Mutations in a minibinder against an AraC family regulator

The target is an AraC family transcriptional regulator from Flavobacteriaceae.

Target sequence: MKPVVEKIGLQKSKSSFNFFKLEVNHFKPYWHYHPELELTFITKGRGTRFVGNSILPFAENDLVLLGANLPHNYTSFNQGEEHSQEAIVIQFPADIFSAYKECALLHVLYKEAERGIHFLNPDKKTLQLLHDFETMFKAEQLSVLLQLLHRLHIDANRKYLSSVSFHHQIANANTQNKVKSITCYILENLDKKLTVKKMAERANMVEQSFCRWFKKTVGHSFVTFLNLSRIEQACIYLSTTDKYIQAIAFDCGFESVSHFNRTFKKLKGKSPREFRA

Starting binder sequence: GDDDEDRRRRAFIRSLLMVAFFNLLEQRREAERAGDAAQLRFVAHAYRAILIMLKQAKAGDTFDDVPGHI

Here is the predicted structure of the unmutated complex.
Amino acid sequence: MKPVVEKIGLQKSKSSFNFFKLEVNHFKPYWHYHPELELTFITKGRGTRFVGNSILPFAENDLVLLGANLPHNYTSFNQGEEHSQEAIVIQFPADIFSAYKECALLHVLYKEAERGIHFLNPDKKTLQLLHDFETMFKAEQLSVLLQLLHRLHIDANRKYLSSVSFHHQIANANTQNKVKSITCYILENLDKKLTVKKMAERANMVEQSFCRWFKKTVGHSFVTFLNLSRIEQACIYLSTTDKYIQAIAFDCGFESVSHFNRTFKKLKGKSPREFRA
Amino acid sequence: GDDDEDRRRRAFIRSLLMVAFFNLLEQRREAERAGDAAQLRFVAHAYRAILIMLKQAKAGDTFDDVPGHI
């Protein structure tokens, strides 16, 4: 599978749309985007929804229309329950109904969906059509998709997810932004020795200036940020592997298990062993 | 080529994740000031998801073959 761009294959298959029902123990993190719009309806579960620069909780009956090329991901962590997460997903190109003048106003909906649209309280008919979608033949599904899009277009009970400033920031993104570059390097290298000296050198700053700058721009001292990030990495290992706690401490860049245990308890309120249990 | 396009998209995705991450850091600071334990738990979950997604974007790793990611 390709790492960040999902190719849905609608053009090769000559299908007008793609539909699937996803039933899993948890939605795995996979930050991605695609040219197709996506209508995503959560029928079971809860977790964190990433849409552009929006990070919000989701739960059952979450209904979102995602615009073309809008980066997104629904995430949840395994809580020991089988098949506890379920979603109905419909993906379609922006031009699906473009041949029909009667559908011209849908392009307004698709434009608004570039920010992601959360429909707060969909009516019973919309919910019924979504729940019944999988039982329909393909031609019926296509006609119901058109009905769904119209119903959503006129549904005023909505909120936008990604901010306008996020889209403008993407268009004007400075990939050489020093604070993002340094912070990204830290997050990608937590297992390594990371010192104020080395990071100051990477930033072309003296250590005193680096410490002041980092705290101002990141909101935490370098040491606090590093410890916080390493403890969150440890939580991933604790929940997804059988590694011994001593190994986890080392794999997260701690040089002392005792320092790891103190820092973990300070930040999480319980020991690593208690967190894993 | 596909390789060049892949590299540009990985860089783009990492950049987007960093914008989201800085928004999350602000949410964390606000939750700390407010003593909002529920929001801090939410932020911790999102933080871990971002760490996973950054590693995938950097390494070109794929998820298990579970069709229909969302």

All structures here are computed, so every effect on binding is a prediction rather than a measurement.

1. Would you expect L51F, F63V and I70V to loosen the starting binder's hold on the target? Yes, the predicted hold loosens greatly. F51 keeps the leucine's contacts with target L187, E232, Q233 and I236 and adds S229. V63 still touches target Y30, while V70 keeps its backbone hydrogen bonds but trades target F20 for T40. The ring may be too bulky at 51, or valine too small in the loop, but the effects cannot be separated. The starting design remains the parent, the best design so far, on which the next step builds.

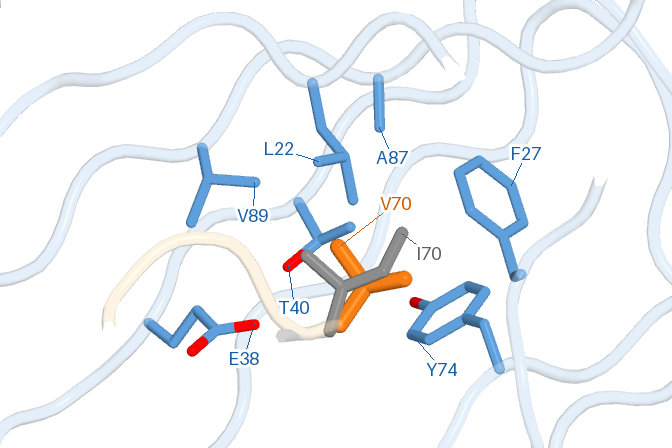
I70V near target L22, F27, T40 and Y74, with the old side chain gray, the new one orange and target residues blue. Only one of the repeated predictions is pictured each time, with dashes for its possible hydrogen bonds; the description keeps to bonds found in a majority of the models.

2. Which direction does the predicted affinity move with R14N and R48K? Sharply downward, and the parent stays. In the binder's first helix, N14 gives up a salt bridge to target E188 for hydrogen bonds to the backbone of target M1 and K2. In the second helix, K48 still touches target F77 and I236 but loses C235 and the salt bridge to E232. The two lost bridges are a likely cause, and positive charge alone does not preserve the one at 48.

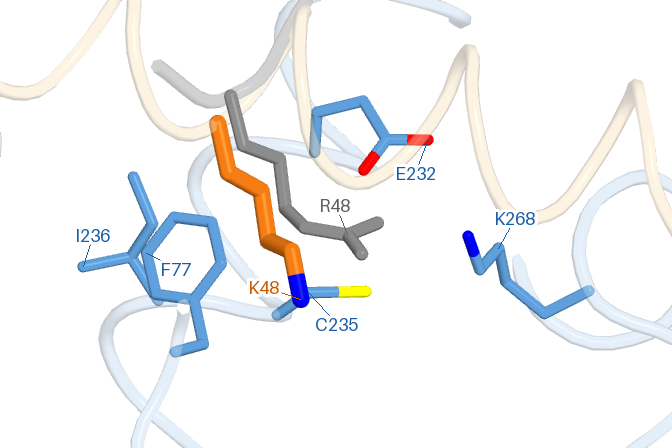
R48K beside target F77, E232, C235 and I236.

3. Do D61V and F63P reduce the binder's predicted affinity? No, it seems to increase. Both lie in the loop after the second helix. D61 has no steady contact, whereas V61 rests against target Y30 and hydrogen-bonds to it through the backbone. P63 retains target Y30 and also reaches P3 and E6. Valine and proline both restrict the backbone, so they may settle the loop against this aromatic residue. This variant becomes the parent.

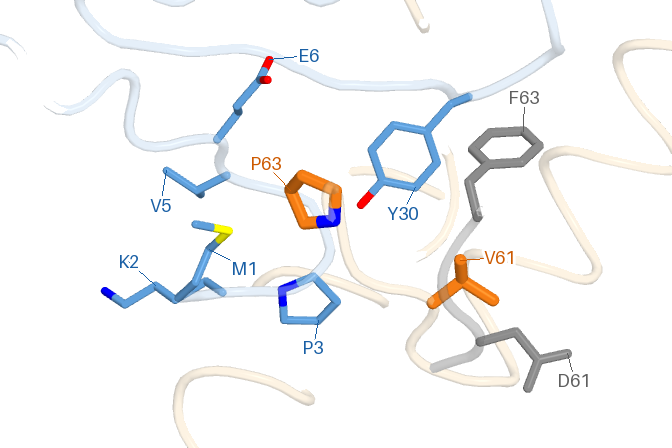
D61V and F63P near target P3, E6 and Y30, with the old binder laid onto the new pose.

4. How is the computed thermodynamic favourability of binding affected by R48N and Q56M? It goes down, so neither mutation is kept. The short, neutral N48 touches only target I236, losing C235 and the E232 salt bridge. Further along the second helix, M56 still lies against target Y30 but cannot donate glutamine's hydrogen bond to the backbone of target P29. Either missing polar interaction could account for the decline.

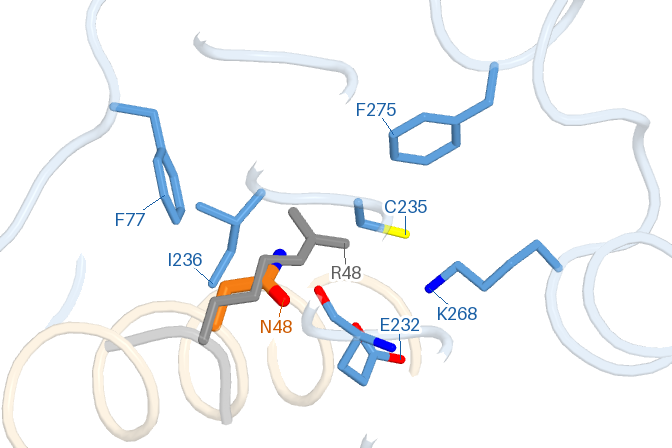
R48N beside target E232, C235, I236 and K268.

5. Would you expect L51M, K55L and G60W to loosen the binder's hold? Yes, the modelled hold is far looser. M51 touches target S229 and E232 but leaves L187, Q233 and I236. L55 meets target E232 and Q233, where lysine only grazes Y237, and W60 in the loop reaches target M1. The lost hydrophobic contacts at 51 are a plausible cost, as is replacing a flexible glycine with a bulky residue. The parent stays.

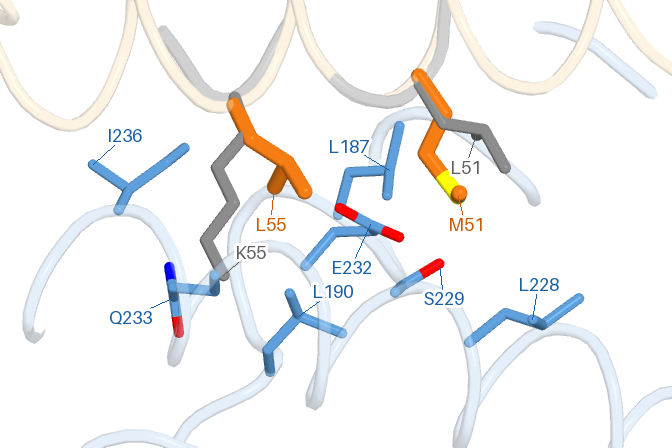
L51M and K55L near target L187, S229, E232, Q233 and I236, with the old binder superimposed on the new pose.

6. Which way does the predicted affinity move with E5D and I52R? Downward, and both are dropped. Neither acid at binder position 5 has a steady partner, and R52 touches target P29 and I236 just as isoleucine does. These contacts alone do not explain the result. A charged group may sit poorly between nonpolar neighbours, and elsewhere binder I13 loses target V4 and W31.

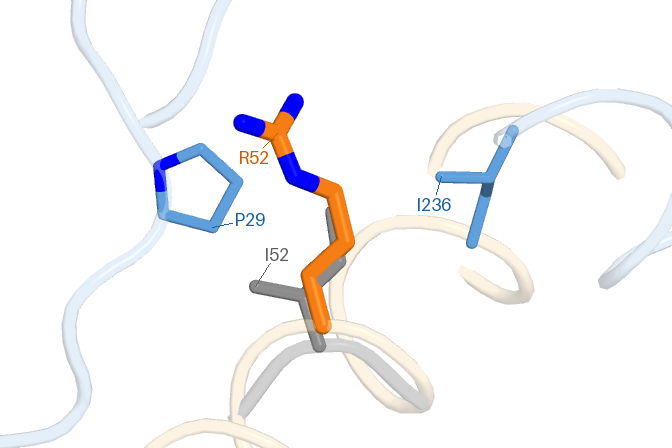
I52R with target P29 and I236.

7. Do D6F and R48E reduce the computed affinity? Yes, it seems to decrease. Early in the first helix, D6 touches target P3, while F6 finds no lasting partner. E48 remains against target E232 and I236, but the salt bridge gives way to two negative charges close together. Repulsion is a reasonable explanation, though an unpartnered phenylalanine may also contribute. The parent is unchanged.

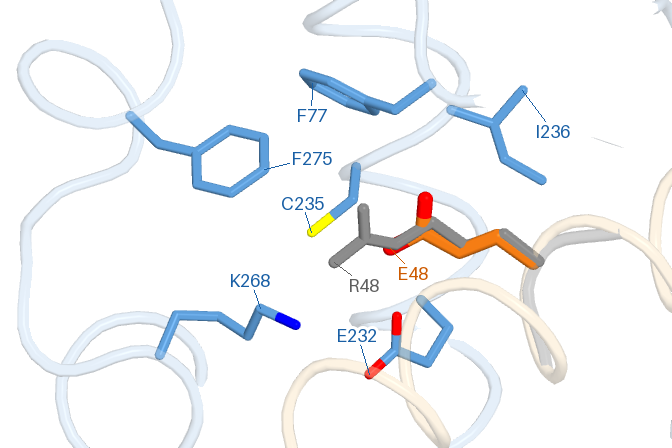
R48E near target E232, I236 and K268.

8. How do L51R and I52T affect the predicted favourability of binding? It falls steeply, and neither is carried forward. R51 makes a hydrogen bond to target Q233 in place of leucine's fit among L187, E232, Q233 and I236. The smaller T52 keeps target P29 but loses I236. This stretch of the second helix appears to need nonpolar surface, for which the new hydrogen bond is a poor substitute.

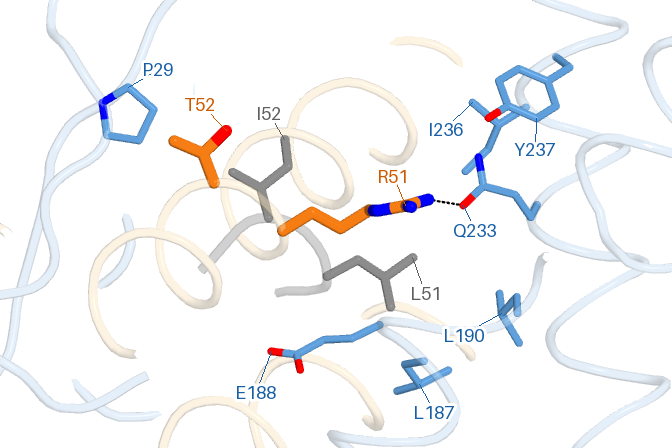
L51R and I52T among target P29, L187, Q233 and I236.

9. Would you expect I13L and L17S to loosen the binder's hold? No, they are predicted to tighten it, and both enter the parent. In the first helix, S17 replaces leucine's nonpolar contact with target W31 by a hydrogen bond. L13 only brushes target W31 and Y33, losing isoleucine's broader contacts and backbone hydrogen bond. However, binder F12 gains target Y33 and P71, and binder S15 bonds to target N174, so the benefit may come from how the surrounding helix settles.

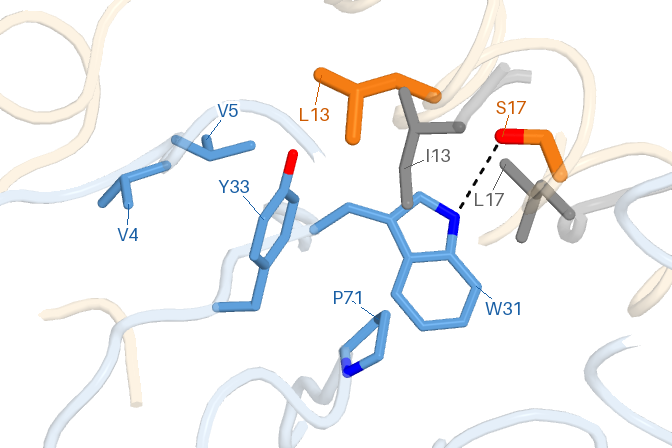
I13L and L17S near target V4, W31, Y33 and P71.

10. Which direction does the modelled affinity move with L16S, V19P and Y47F? Nowhere much, so the parent stays. S16 hydrogen-bonds to target W31 and gives up P71 and I170, while binder S17 loses its own bond to W31. P19 exchanges target N53, Q169 and I170 for F166 and K180. F47, lacking a hydroxyl, loses the hydrogen bond to target S229 but adds L187 and L228. Gains and losses may roughly cancel.

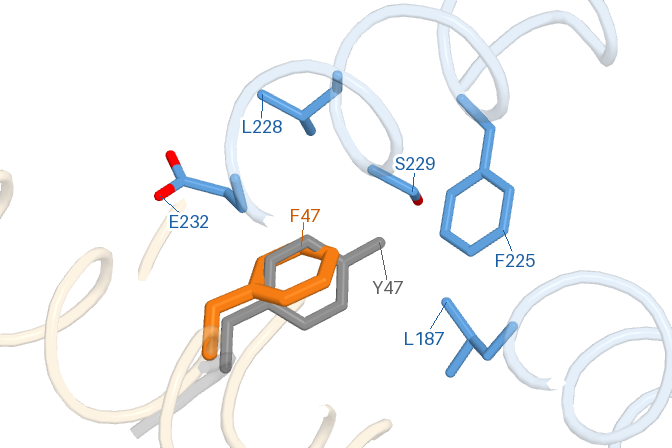
Y47F among target L187, L228, S229 and E232.

11. Do K58E and V61S reduce the predicted affinity? Yes, it seems to decrease greatly. Late in the second helix, K58 lies against target E188, whereas E58 has no steady contact, perhaps because the two acids repel. S61 keeps the backbone hydrogen bond to target Y30 but loses valine's nonpolar contact with it. Either change could be responsible, and both are discarded.

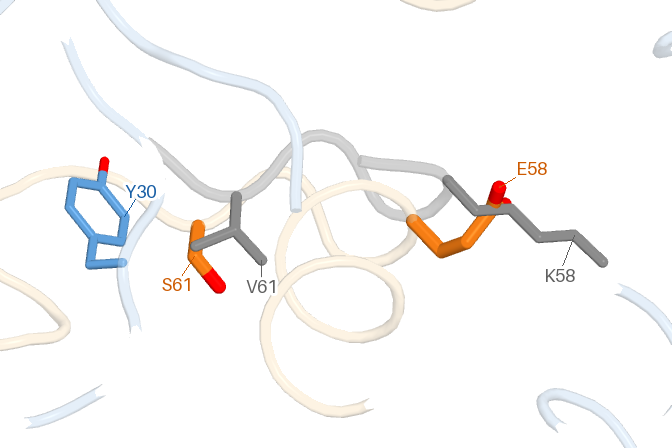
K58E and V61S with target Y30, the old binder overlaid on the new pose.

12. How is the computed favourability of binding affected by L16S, S17L and A57I? It goes up, giving a new parent. S16 loses target P71 but hydrogen-bonds to W31 while staying against F166 and I170. The restored L17 lies against W31, and the binder's L13 gains a backbone hydrogen bond to it. I57 grazes the same tryptophan, where alanine has no steady contact. Surrounding W31 with both polar and nonpolar partners may be the advantage, although no single mutation can take the credit.

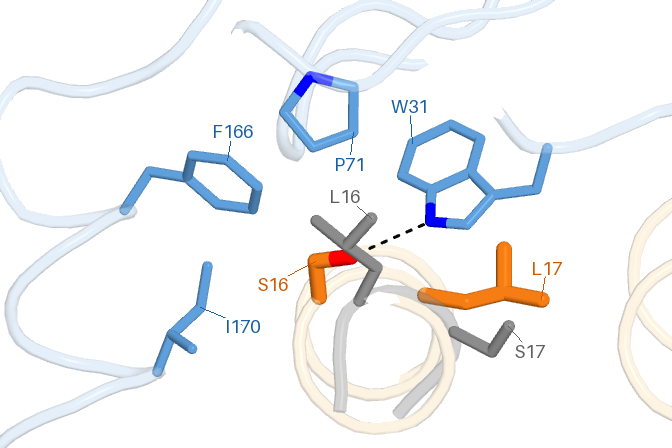
L16S and S17L beside target W31, P71, F166 and I170.

13. Would you expect L17S, V19F and M53F to loosen the hold? No, the predicted hold is about the same. Each new residue keeps its predecessor's neighbours: S17 touches target W31, F19 meets target F166, Q169, I170 and K180, and F53 sits among target P29, Y30, W31, F50 and N73. The sites around binder positions 19 and 53 seem to have room for a ring, with no net benefit in this combination. The parent is retained.

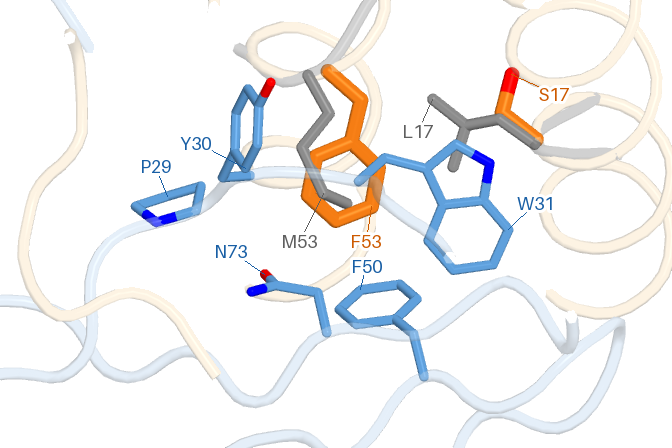
M53F and L17S near target P29, Y30, W31, F50 and N73.

14. Which way does the predicted affinity move with M18L, I52Y and V61T? It stays about where it is, and the parent stands. L18 keeps target C184 but loses methionine's reach to K180, T183 and L187. Y52 keeps target P29 but loses I236. T61, branched like valine, preserves both the close contact and the backbone hydrogen bond with target Y30. The contacts do not show why the losses cost so little.

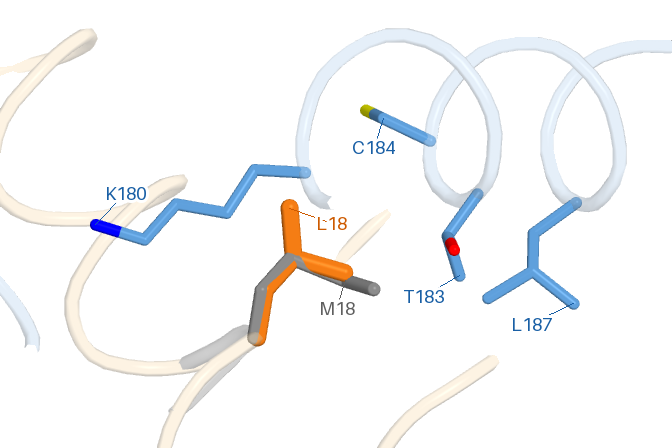
M18L beside target K180, T183, C184 and L187.

The best design overall comes from step 12. It carries I13L, L16S, A57I, D61V and F63P, and is predicted to bind far better than the start.

Final binder sequence: GDDDEDRRRRAFLRSSLMVAFFNLLEQRREAERAGDAAQLRFVAHAYRAILIMLKQIKAGVTPDDVPGHI

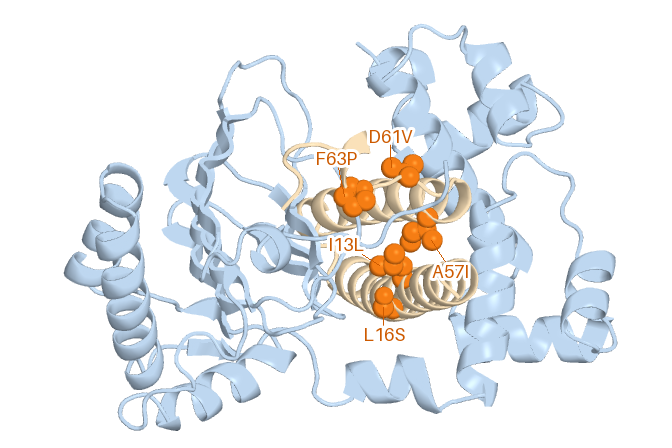
The whole final complex, with the target pale blue, the binder pale orange and side chains that differ from the start as orange spheres.

The predictions favor a binder that engages this target with both helices and the trailing loop, although each preference is inferred from mutations made in groups. In the second helix, they favor arginine at 48 to pair with target E232, leucine at 51 against target L187 and I236, a sizeable uncharged residue at 52, and lysine at 58 near target E188. In the first helix, they favor serine at 16 with leucines at 13 and 17 around target W31. Binder F21, F22 and F42 supply further hydrophobic contacts but are never varied. In the loop, they favor valine or similarly branched threonine at 61 and proline at 63 against target Y30, with isoleucine at 70.

Binder positions 18, 19, 47 and 53 appear more tolerant. The changes to avoid are those that accompany weaker predicted binding: replacing R48 or L51, even with chemically similar residues, putting arginine or threonine at 52, and combining an acid at 58 with serine at 61.